Researcher: The target is ALKBH7, with this sequence: MKLSRLLKPFTKAIHGFRETERRSWNEENQKILNRVKDIAFPPEVPKLAYVHILDLEKKGYIKPHIDAVRFCGNTIAGLSLLSSSVMRLVHDKDQNKYADILLKRRSLYIMKDAIRYEYSHEVLPEAESKFKGQIIPKDRRISIILRNEPNEEDTK

The starting nanobody, numbered sequentially along its chain, is: QVQLQESGGGLVQAGGSLRLSCTTSGFTFDDYDNSWFRQAPGEEREFVGAIFASSGRTYYADSVKGRFTISRDNAKNTFYLQMNSLKTEDTAVYYCAALKSFRAYSPEPDYWGQGTQVTVSS

Modelled complex:
């Protein structure tokens, strides 16, 4: 765990978690990741070599943020594992443009282009974890996050 | 312990060229992307360009595109910034930086060099 990097000069967006990165996987998991890559990214698009693994505790949460543009391209693909959670998307310049997304166990989400660049995303804390008026119980959640390299055309 | 050490800075006339080197140690060189930043007096640190370890692709800030080239030498654990057609506006302290590319939610690179001064005179 690289806890000291999370204490450096950015605002902490993620609480109650562990994280790591991997570039090599067993055969079965590599097959799954290859399918995700084929679905989420065009074949010619360079993908970031390290896949991010975020292990969020029951009481953990992710505050609203937009992933950095400098080092991450137009597409973010995430596998949501273990427990269900609610992801909230809010337009960074118009808070009336928002959506809550139920991330069921073993679901895949893909944020592209306008959603990736112009909407903050968060994983709601336990006290706020509702979807269409129903309480969504939180427990430990694991995210597997794949990203592509930035491209000049995508940011213009 | 991780170290990034820039060298090759100095004084150069406008229109001239300069090559900066960033020698690294204390991490697996092939696991890290390189980026270059610069900071002029009284200004915020500005992104210059990057090279990705996985693909070898480079990209650059608009202000330097076509004039600056980033490369890497895996045998020497060294990153390079070739600066051509230098302008007085390029005067700054230049910083080598390294990061794992998966950390898009953190805007700060994992490791920084100490910086080297580049001064472009007219």
């Amino acid at each position: 765990m690289k806890l000291s990097r999370l204490l450096k000069p950015f605002t902490k967006a993620i609480h109650g978690f562990r994280e790591t990165e991997r570039r090599s996987w067993n055969e079965e998991n590599q097959k799954i990741l290859n399918r995700v890559k084929d679905i989420a990214f065009p074949p010619e698009v360079p993908k970031l070599a390290y896949v991010h693994i975020l292990d969020l505790e029951k009481k953990g949460y992710i505050k609203p943020h937009i992933d950095a543009v400098r080092f991450c391209g137009n597409t973010i693909a995430g596998l949501s594992l273990l427990s269900s959670s609610v992801m909230r998307l809010v337009h960074d310049k118009d808070q009336n443009k928002y959506a809550d997304i139920l991330l069921k166990r073993r679901s895949l989400y893909i944020m592209k282009d306008a959603i990736r660049y112009e909407y903050s995303h968060e994983v709601l804390p336990e006290a706020e974890s509702k979807f269409k008026g129903q309480i969504i119980p939180k427990d430990r959640r694991i995210s597997i996050i794949l990203r592509n390299e930035p491209n000049e055309e995508d940011t213009k | 312990q991780v170290q990034l050490q820039e060298s090759g800075g100095g004084l150069v006339q406008a229109g001239g060229s300069l090559r900066l080197s960033c020698t690294t140690s204390g991490f697996t060189f092939d696991d890290y992307d390189n980026s270059w930043f610069r900071q002029a007096p009284g200004e915020e640190r500005e992104f210059v360009g990057a090279i990705f370890a996985s693909s070898g692709r480079t990209y650059y800030a608009d202000s330097v595109k076509g004039r600056f080239t980033i490369s890497r030498d895996n045998a020497k654990n060294t990153f390079y910034l070739q600066m051509n057609s230098l302008k007085t506006e390029d005067t700054a302290v230049y910083y080598c930086a390294a990061l794992k590319s998966f950390r898009a939610y953190s805007p700060e690179p994992d490791y920084w060099g100490q910086g080297t001064q580049v001064t472009v005179s007219s």

Modeller: All structures and outcomes here are a structural model's predictions, plausible but unconfirmed by measurement.

Researcher: The first round makes R57M and A104H in the binder. What happens?

Modeller: R57, in CDR2, forms a salt bridge with target E149, touches P46 and hydrogen-bonds to the P150 backbone. A104, in CDR3, sits against target D67, C72 and R147 and shares a backbone hydrogen bond with A68. The pair is expected to reduce affinity relative to the start, which remains the running best. No reliable pose emerges, but lost charge pairing or crowding by histidine could be responsible.

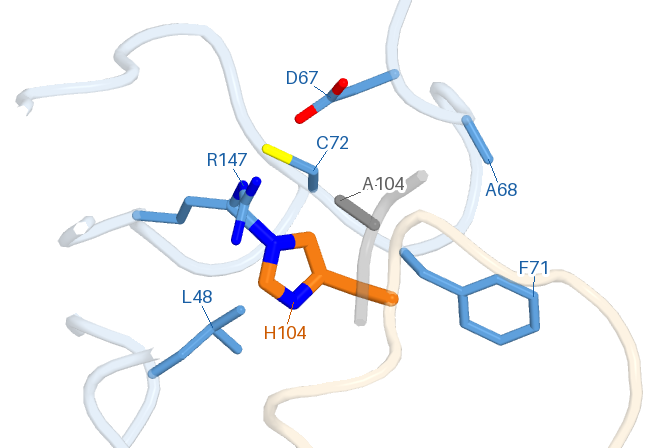
A104H near target D67, C72 and R147, with the old side chain gray, the new one orange and target residues blue. Each close-up shows one of several predicted models, with close polar atoms joined by dashes; only those that persist from model to model count as bonds in the text.

Researcher: What about Y105G, in CDR3?

Modeller: Y105 rests on target I14 and H52 and hydrogen-bonds to E19. Glycine is expected to reduce affinity. The variant's placement is uncertain, though removing both ring and hydroxyl probably costs an anchor.

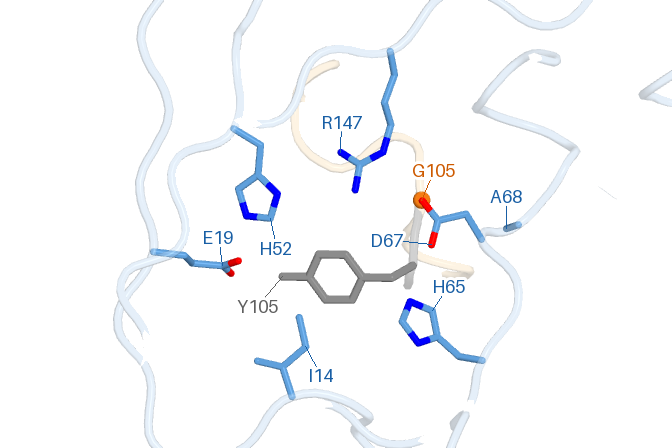
Y105G beside target I14, E19 and H52.

Researcher: And A104T with E108P?

Modeller: A104 adjoins target D67, C72 and R147, while E108, further along CDR3, has no lasting contact. Predicted affinity falls, and the new contacts are unclear. Branched threonine may fit poorly, or proline may distort the loop.

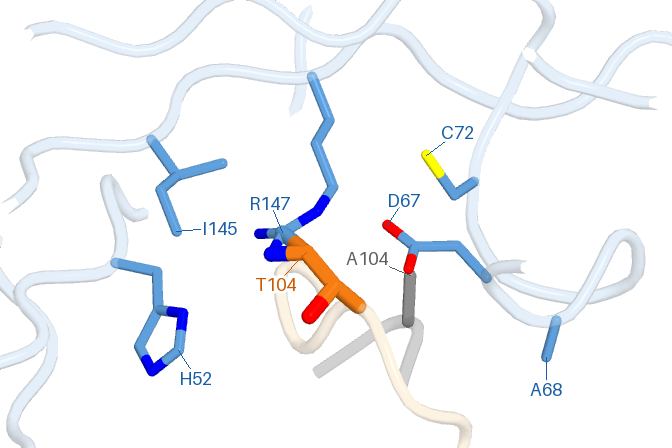
A104T among target D67, A68, C72 and R147.

Researcher: How do F102G and E108I fare?

Modeller: Of these CDR3 residues, only F102 steadily touches the target, at H52. Together the mutations are expected to reduce affinity. There is no dependable pose to inspect. Lost aromatic packing is a plausible cause, although the change at 108 may contribute.

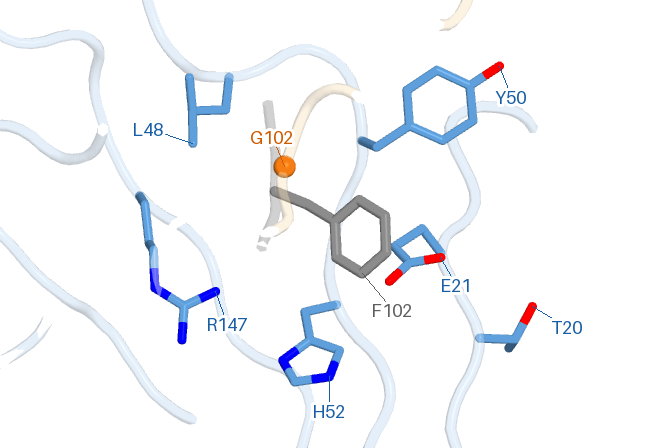
F102G near target T20, E21 and H52.

Researcher: Next come S101K and A104I.

Modeller: S101, in CDR3, has no steady partner, and A104 lies by target D67, C72 and R147. Reduced affinity is expected, with no clear binding geometry. Every larger residue at 104 so far accompanies a decline, suggesting that small suits this position, but each comes with another mutation.

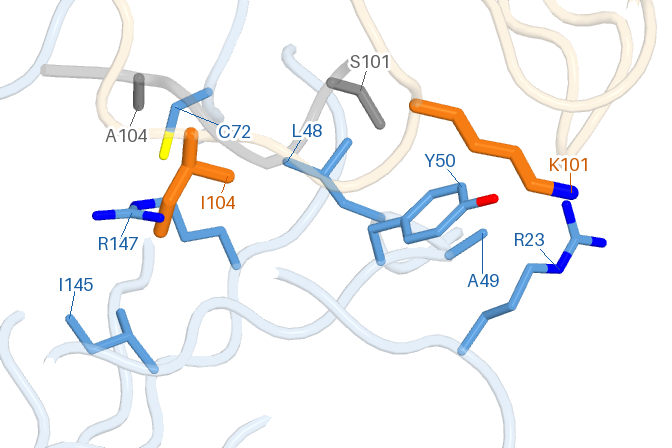
A104I and S101K overlaid on the earlier pose, near target Y50, C72 and R147.

Researcher: What do D31E and S54D do?

Modeller: D31, in CDR1, makes a salt bridge with target R23 and both touches and hydrogen-bonds to Y50. S54, in CDR2, hydrogen-bonds to target E149. This round is expected to reduce affinity. The pose is unresolved, but aspartate may repel E149, and the longer glutamate may misalign with R23.

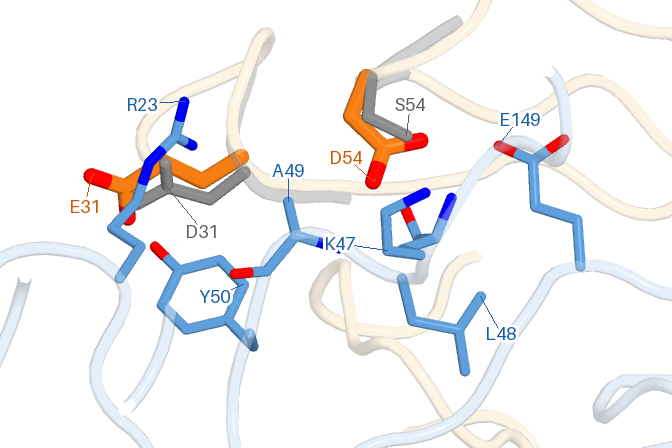
S54D and D31E overlaid on the earlier pose, near target R23, Y50 and E149.

Researcher: And A53I with Y105W?

Modeller: A53, in CDR2, lacks a stable contact, while Y105 meets target I14, H52 and E19. The combination is expected to enhance affinity and becomes the running best. I53 reaches target A49. W105 gives up the E19 bond but adds F10, D67 and R147, and takes over the A68 backbone bond from A104, which also leaves D67 and C72. Binder S54 and S101 gain hydrogen bonds to the backbones of target K47 and Y50, respectively. Broader packing probably helps, though neither mutation can be credited alone.

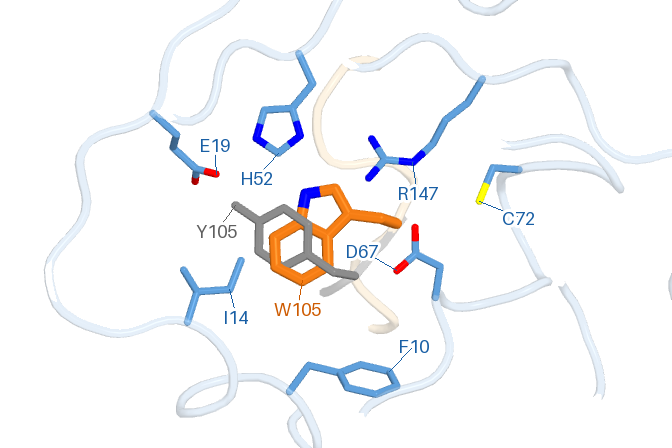
Y105W among target F10, I14, H52, D67 and R147.

Researcher: On that background, what does R103L do?

Modeller: R103, in CDR3, now forms a salt bridge with target E19. Leucine is expected to reduce affinity sharply. No trustworthy pose results, but this lone mutation suggests that a positive charge facing that acidic residue matters.

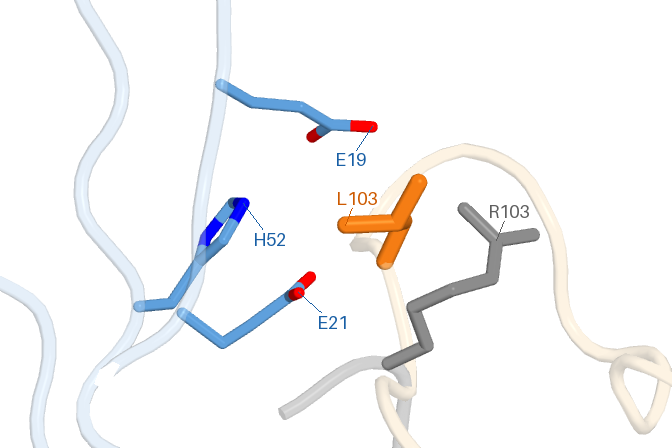
R103L beside target E19, E21 and H52.

Researcher: What about F52L and L99D?

Modeller: F52, in CDR2, lies against target L48, E149 and P150, and L99, in CDR3, against F71. A large drop in affinity is predicted. The new arrangement is uncertain. Leucine may cover less surface than the ring, and burying aspartate against phenylalanine would be costly.

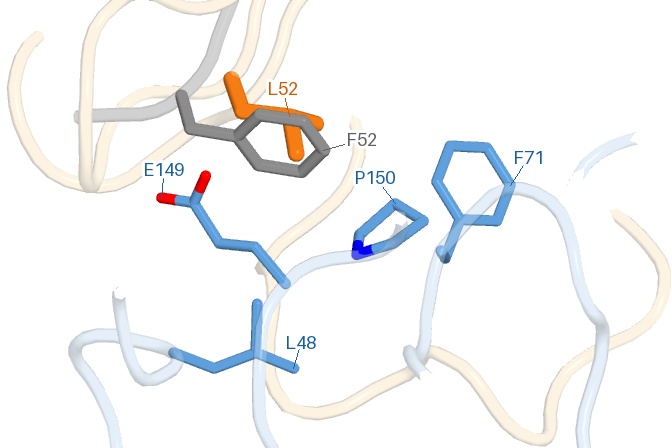
F52L near target L48, F71, E149 and P150.

Researcher: And F52N with Y59T, both in CDR2?

Modeller: F52 covers that same patch, while Y59 touches target P150 and E152 and hydrogen-bonds to the R70 backbone. These mutations are expected to reduce affinity greatly. The binder cannot be placed reliably, but two small polar side chains probably cannot replace the rings around P150.

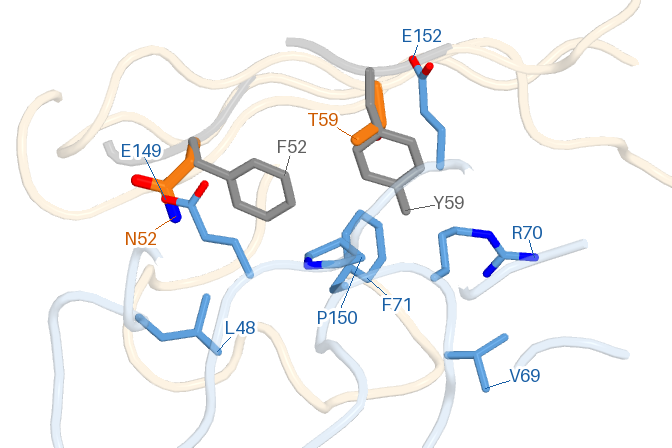
Y59T and F52N overlaid on the earlier pose, near target L48, R70 and P150.

Researcher: How does S54W do by itself?

Modeller: S54 nestles against target L48 and A49, hydrogen-bonding to E149 and the K47 backbone. Much lower affinity is expected. With no settled pose, the likely reading is that tryptophan is too bulky and cannot reproduce the hydroxyl's bonding.

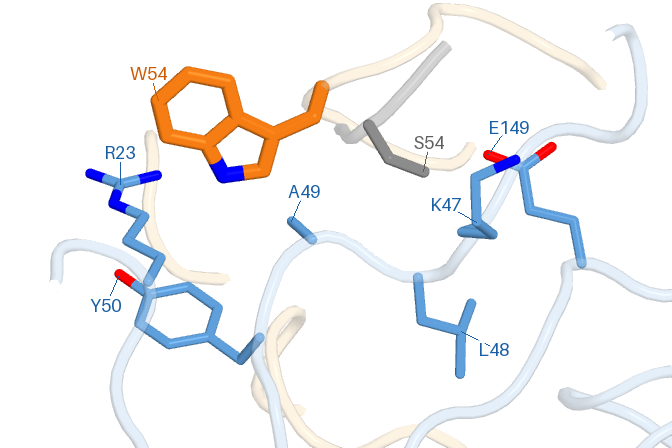
S54W overlaid on the earlier pose, near target K47, A49 and E149.

Researcher: What about S101T?

Modeller: S101 hydrogen-bonds to the backbone of target Y50. Threonine is expected to leave affinity about unchanged, and it is not carried forward. The pose shifts, with T101 resting on target E21 and Y50. The salt bridge to E21 passes from binder K100 to R103, and target F71 gains binder F102 while losing S35. These exchanges may roughly cancel.

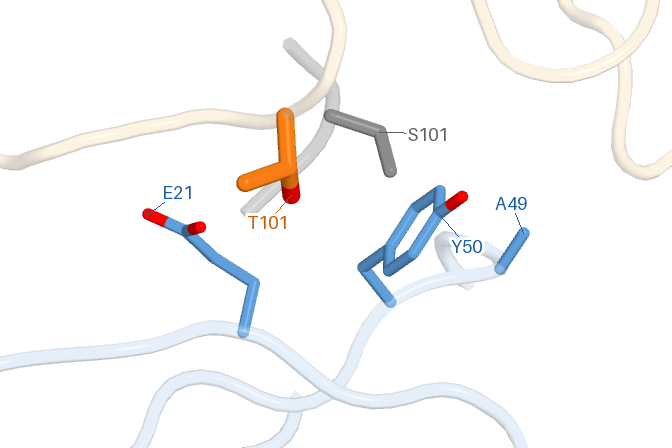
S101T beside target E21, A49 and Y50.

Researcher: And Y59T with S101E?

Modeller: Y59 contacts target R70, P150 and E152, and S101 bonds to the Y50 backbone. Affinity is expected to decline from the running best. The new contacts are unknown, but the missing ring, or an added negative charge near target E21, could explain it.

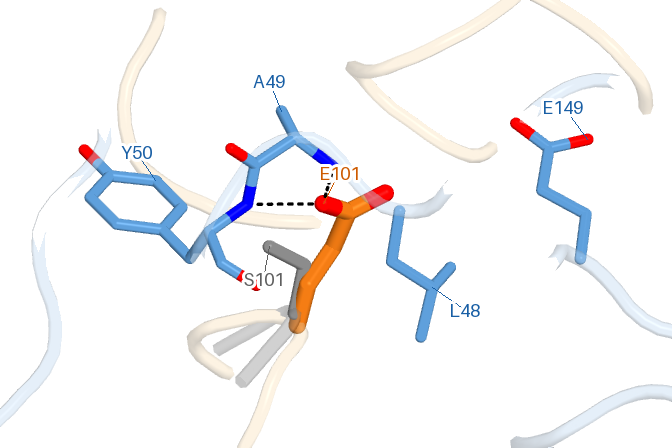
S101E near target L48, A49 and Y50.

Researcher: What happens with P107G, in CDR3?

Modeller: P107 touches target F10 and A68, and its backbone hydrogen-bonds to R70. Glycine is expected to enhance affinity, so it joins A53I and Y105W in the running best. G107 keeps only the R70 bond, and binder R57 loses its contact with target P46. The contacts do not explain the gain; perhaps a freer backbone lets the loop sit with less strain.

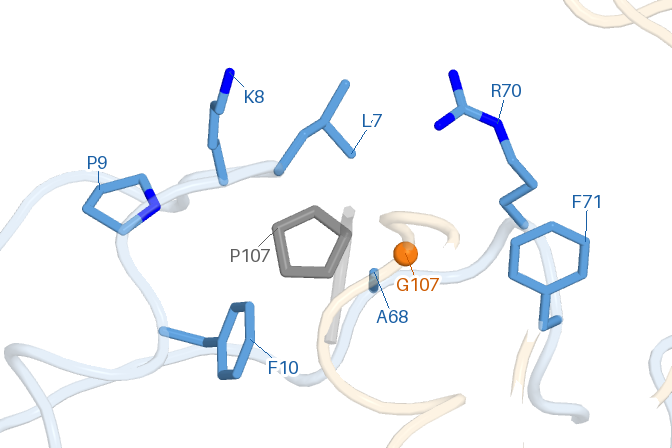
P107G near target F10, A68 and R70.

Researcher: Next are I53D and A104M.

Modeller: I53 leans on target A49, and A104 now touches F71. The pair is expected to reduce affinity. D53 gains a salt bridge with target R23 and M104 reaches L48 as well as F71, but target Y50 loses its packing with binder D31 and its bond to S101. The new contacts may not repay the lost packing and the cost of stripping water from aspartate.

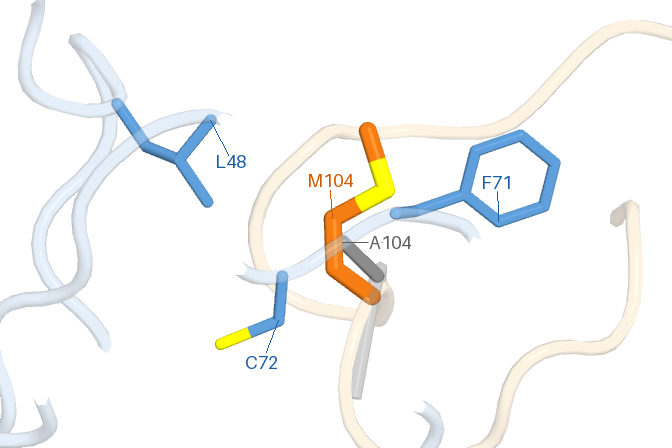
A104M beside target L48, F71 and C72.

Researcher: What do W105Y and S106T do?

Modeller: W105 contacts target F10, I14, H52, H65, D67 and R147, plus the A68 backbone, and its neighbour S106 touches F10. Enhanced affinity is expected, and both mutations enter the running best. Y105 keeps those contacts except H65 and restores the hydrogen bond to E19, while T106 stays on F10. That bond may help, or threonine may steady the loop; this round cannot separate them.

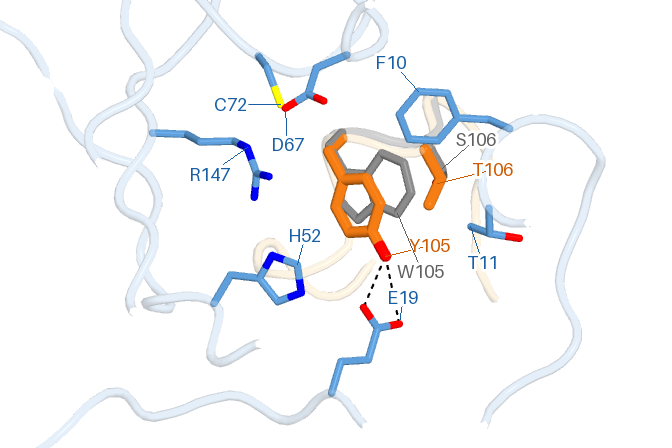
W105Y and S106T near target F10, E19, H52 and D67.

Researcher: How about S54Y with Y105M?

Modeller: S54 touches target A49 and bonds to K47 and E149, while Y105 fills the site just described. This round is expected to reduce affinity substantially. Y54 retains A49 but neither hydrogen bond, M105 loses F10, H52 and E19, and binder F102 leaves target T20. Lost polar bonds and lost ring packing probably both contribute.

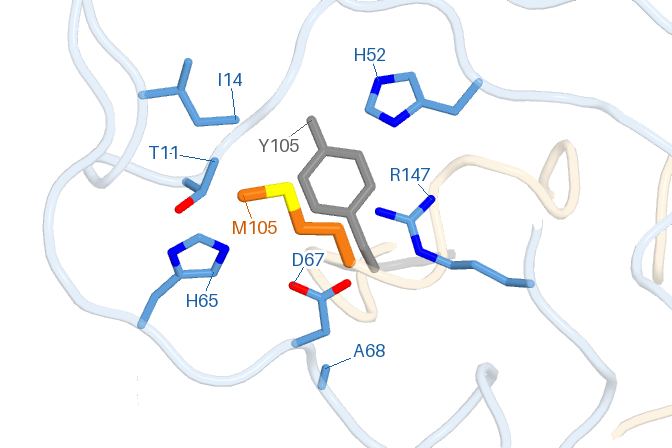
Y105M among target I14, H52, D67 and R147.

Researcher: And Y105N with E108D?

Modeller: Y105 has those same broad contacts, whereas E108 only grazes target R70 and F71. The prediction is reduced affinity. N105 keeps just D67 and the A68 backbone bond, and D108 has no regular partner. Binder F102 and T106 lose target T20 and F10, respectively, and binder R103 comes near the similarly charged target K8. Asparagine seems too small to stand in for the ring, though D108 may share the responsibility.

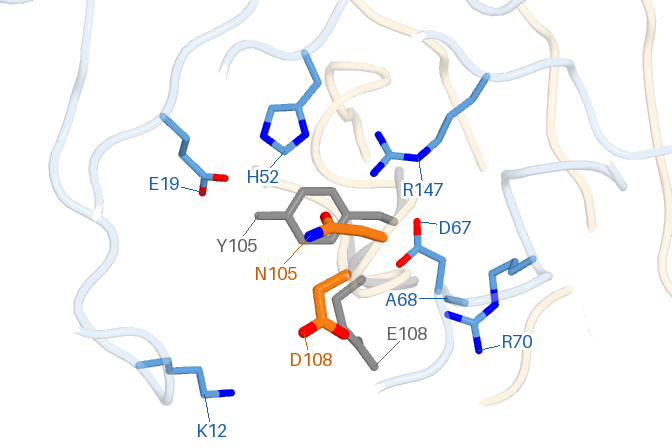
Y105N and E108D near target E19, H52, D67 and R70.

Researcher: Which design is best overall?

Modeller: The one that differs from the start by A53I, S106T and P107G: QVQLQESGGGLVQAGGSLRLSCTTSGFTFDDYDNSWFRQAPGEEREFVGAIFISSGRTYYADSVKGRFTISRDNAKNTFYLQMNSLKTEDTAVYYCAALKSFRAYTGEPDYWGQGTQVTVSS

Its predicted affinity is far better than the start's, with moderate confidence in the modelled interface.

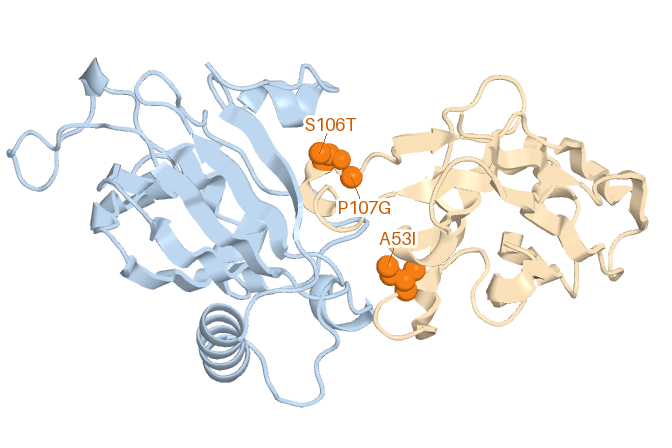
The whole final complex, target pale blue and binder pale orange, with side chains that differ from the start as orange spheres.

Researcher: What does this target want from a binder?

Modeller: In CDR3, the predictions favor an aromatic residue at 105, lying against target F10, I14 and H52, with tyrosine also bonding to E19. They favor arginine at 103 facing E19, glycine over proline at 107, and a small hydrogen-bonding serine at CDR2 position 54, beside target K47 and E149.

Paired mutations give less direct support for rings at binder positions 52, 59 and 102, hydrophobic side chains at 53 and 99, alanine at 104 and threonine at 106. The same holds for the salt bridges from binder D31 to target R23 and from binder R57 to target E149. Position 101 accepts serine or threonine.

The predictions argue against bulk at 54, stripping away the aromatic rings or removing the charge at 103, and more tentatively against enlarging 104 or placing acidic side chains at 53, 54, 99 or 101.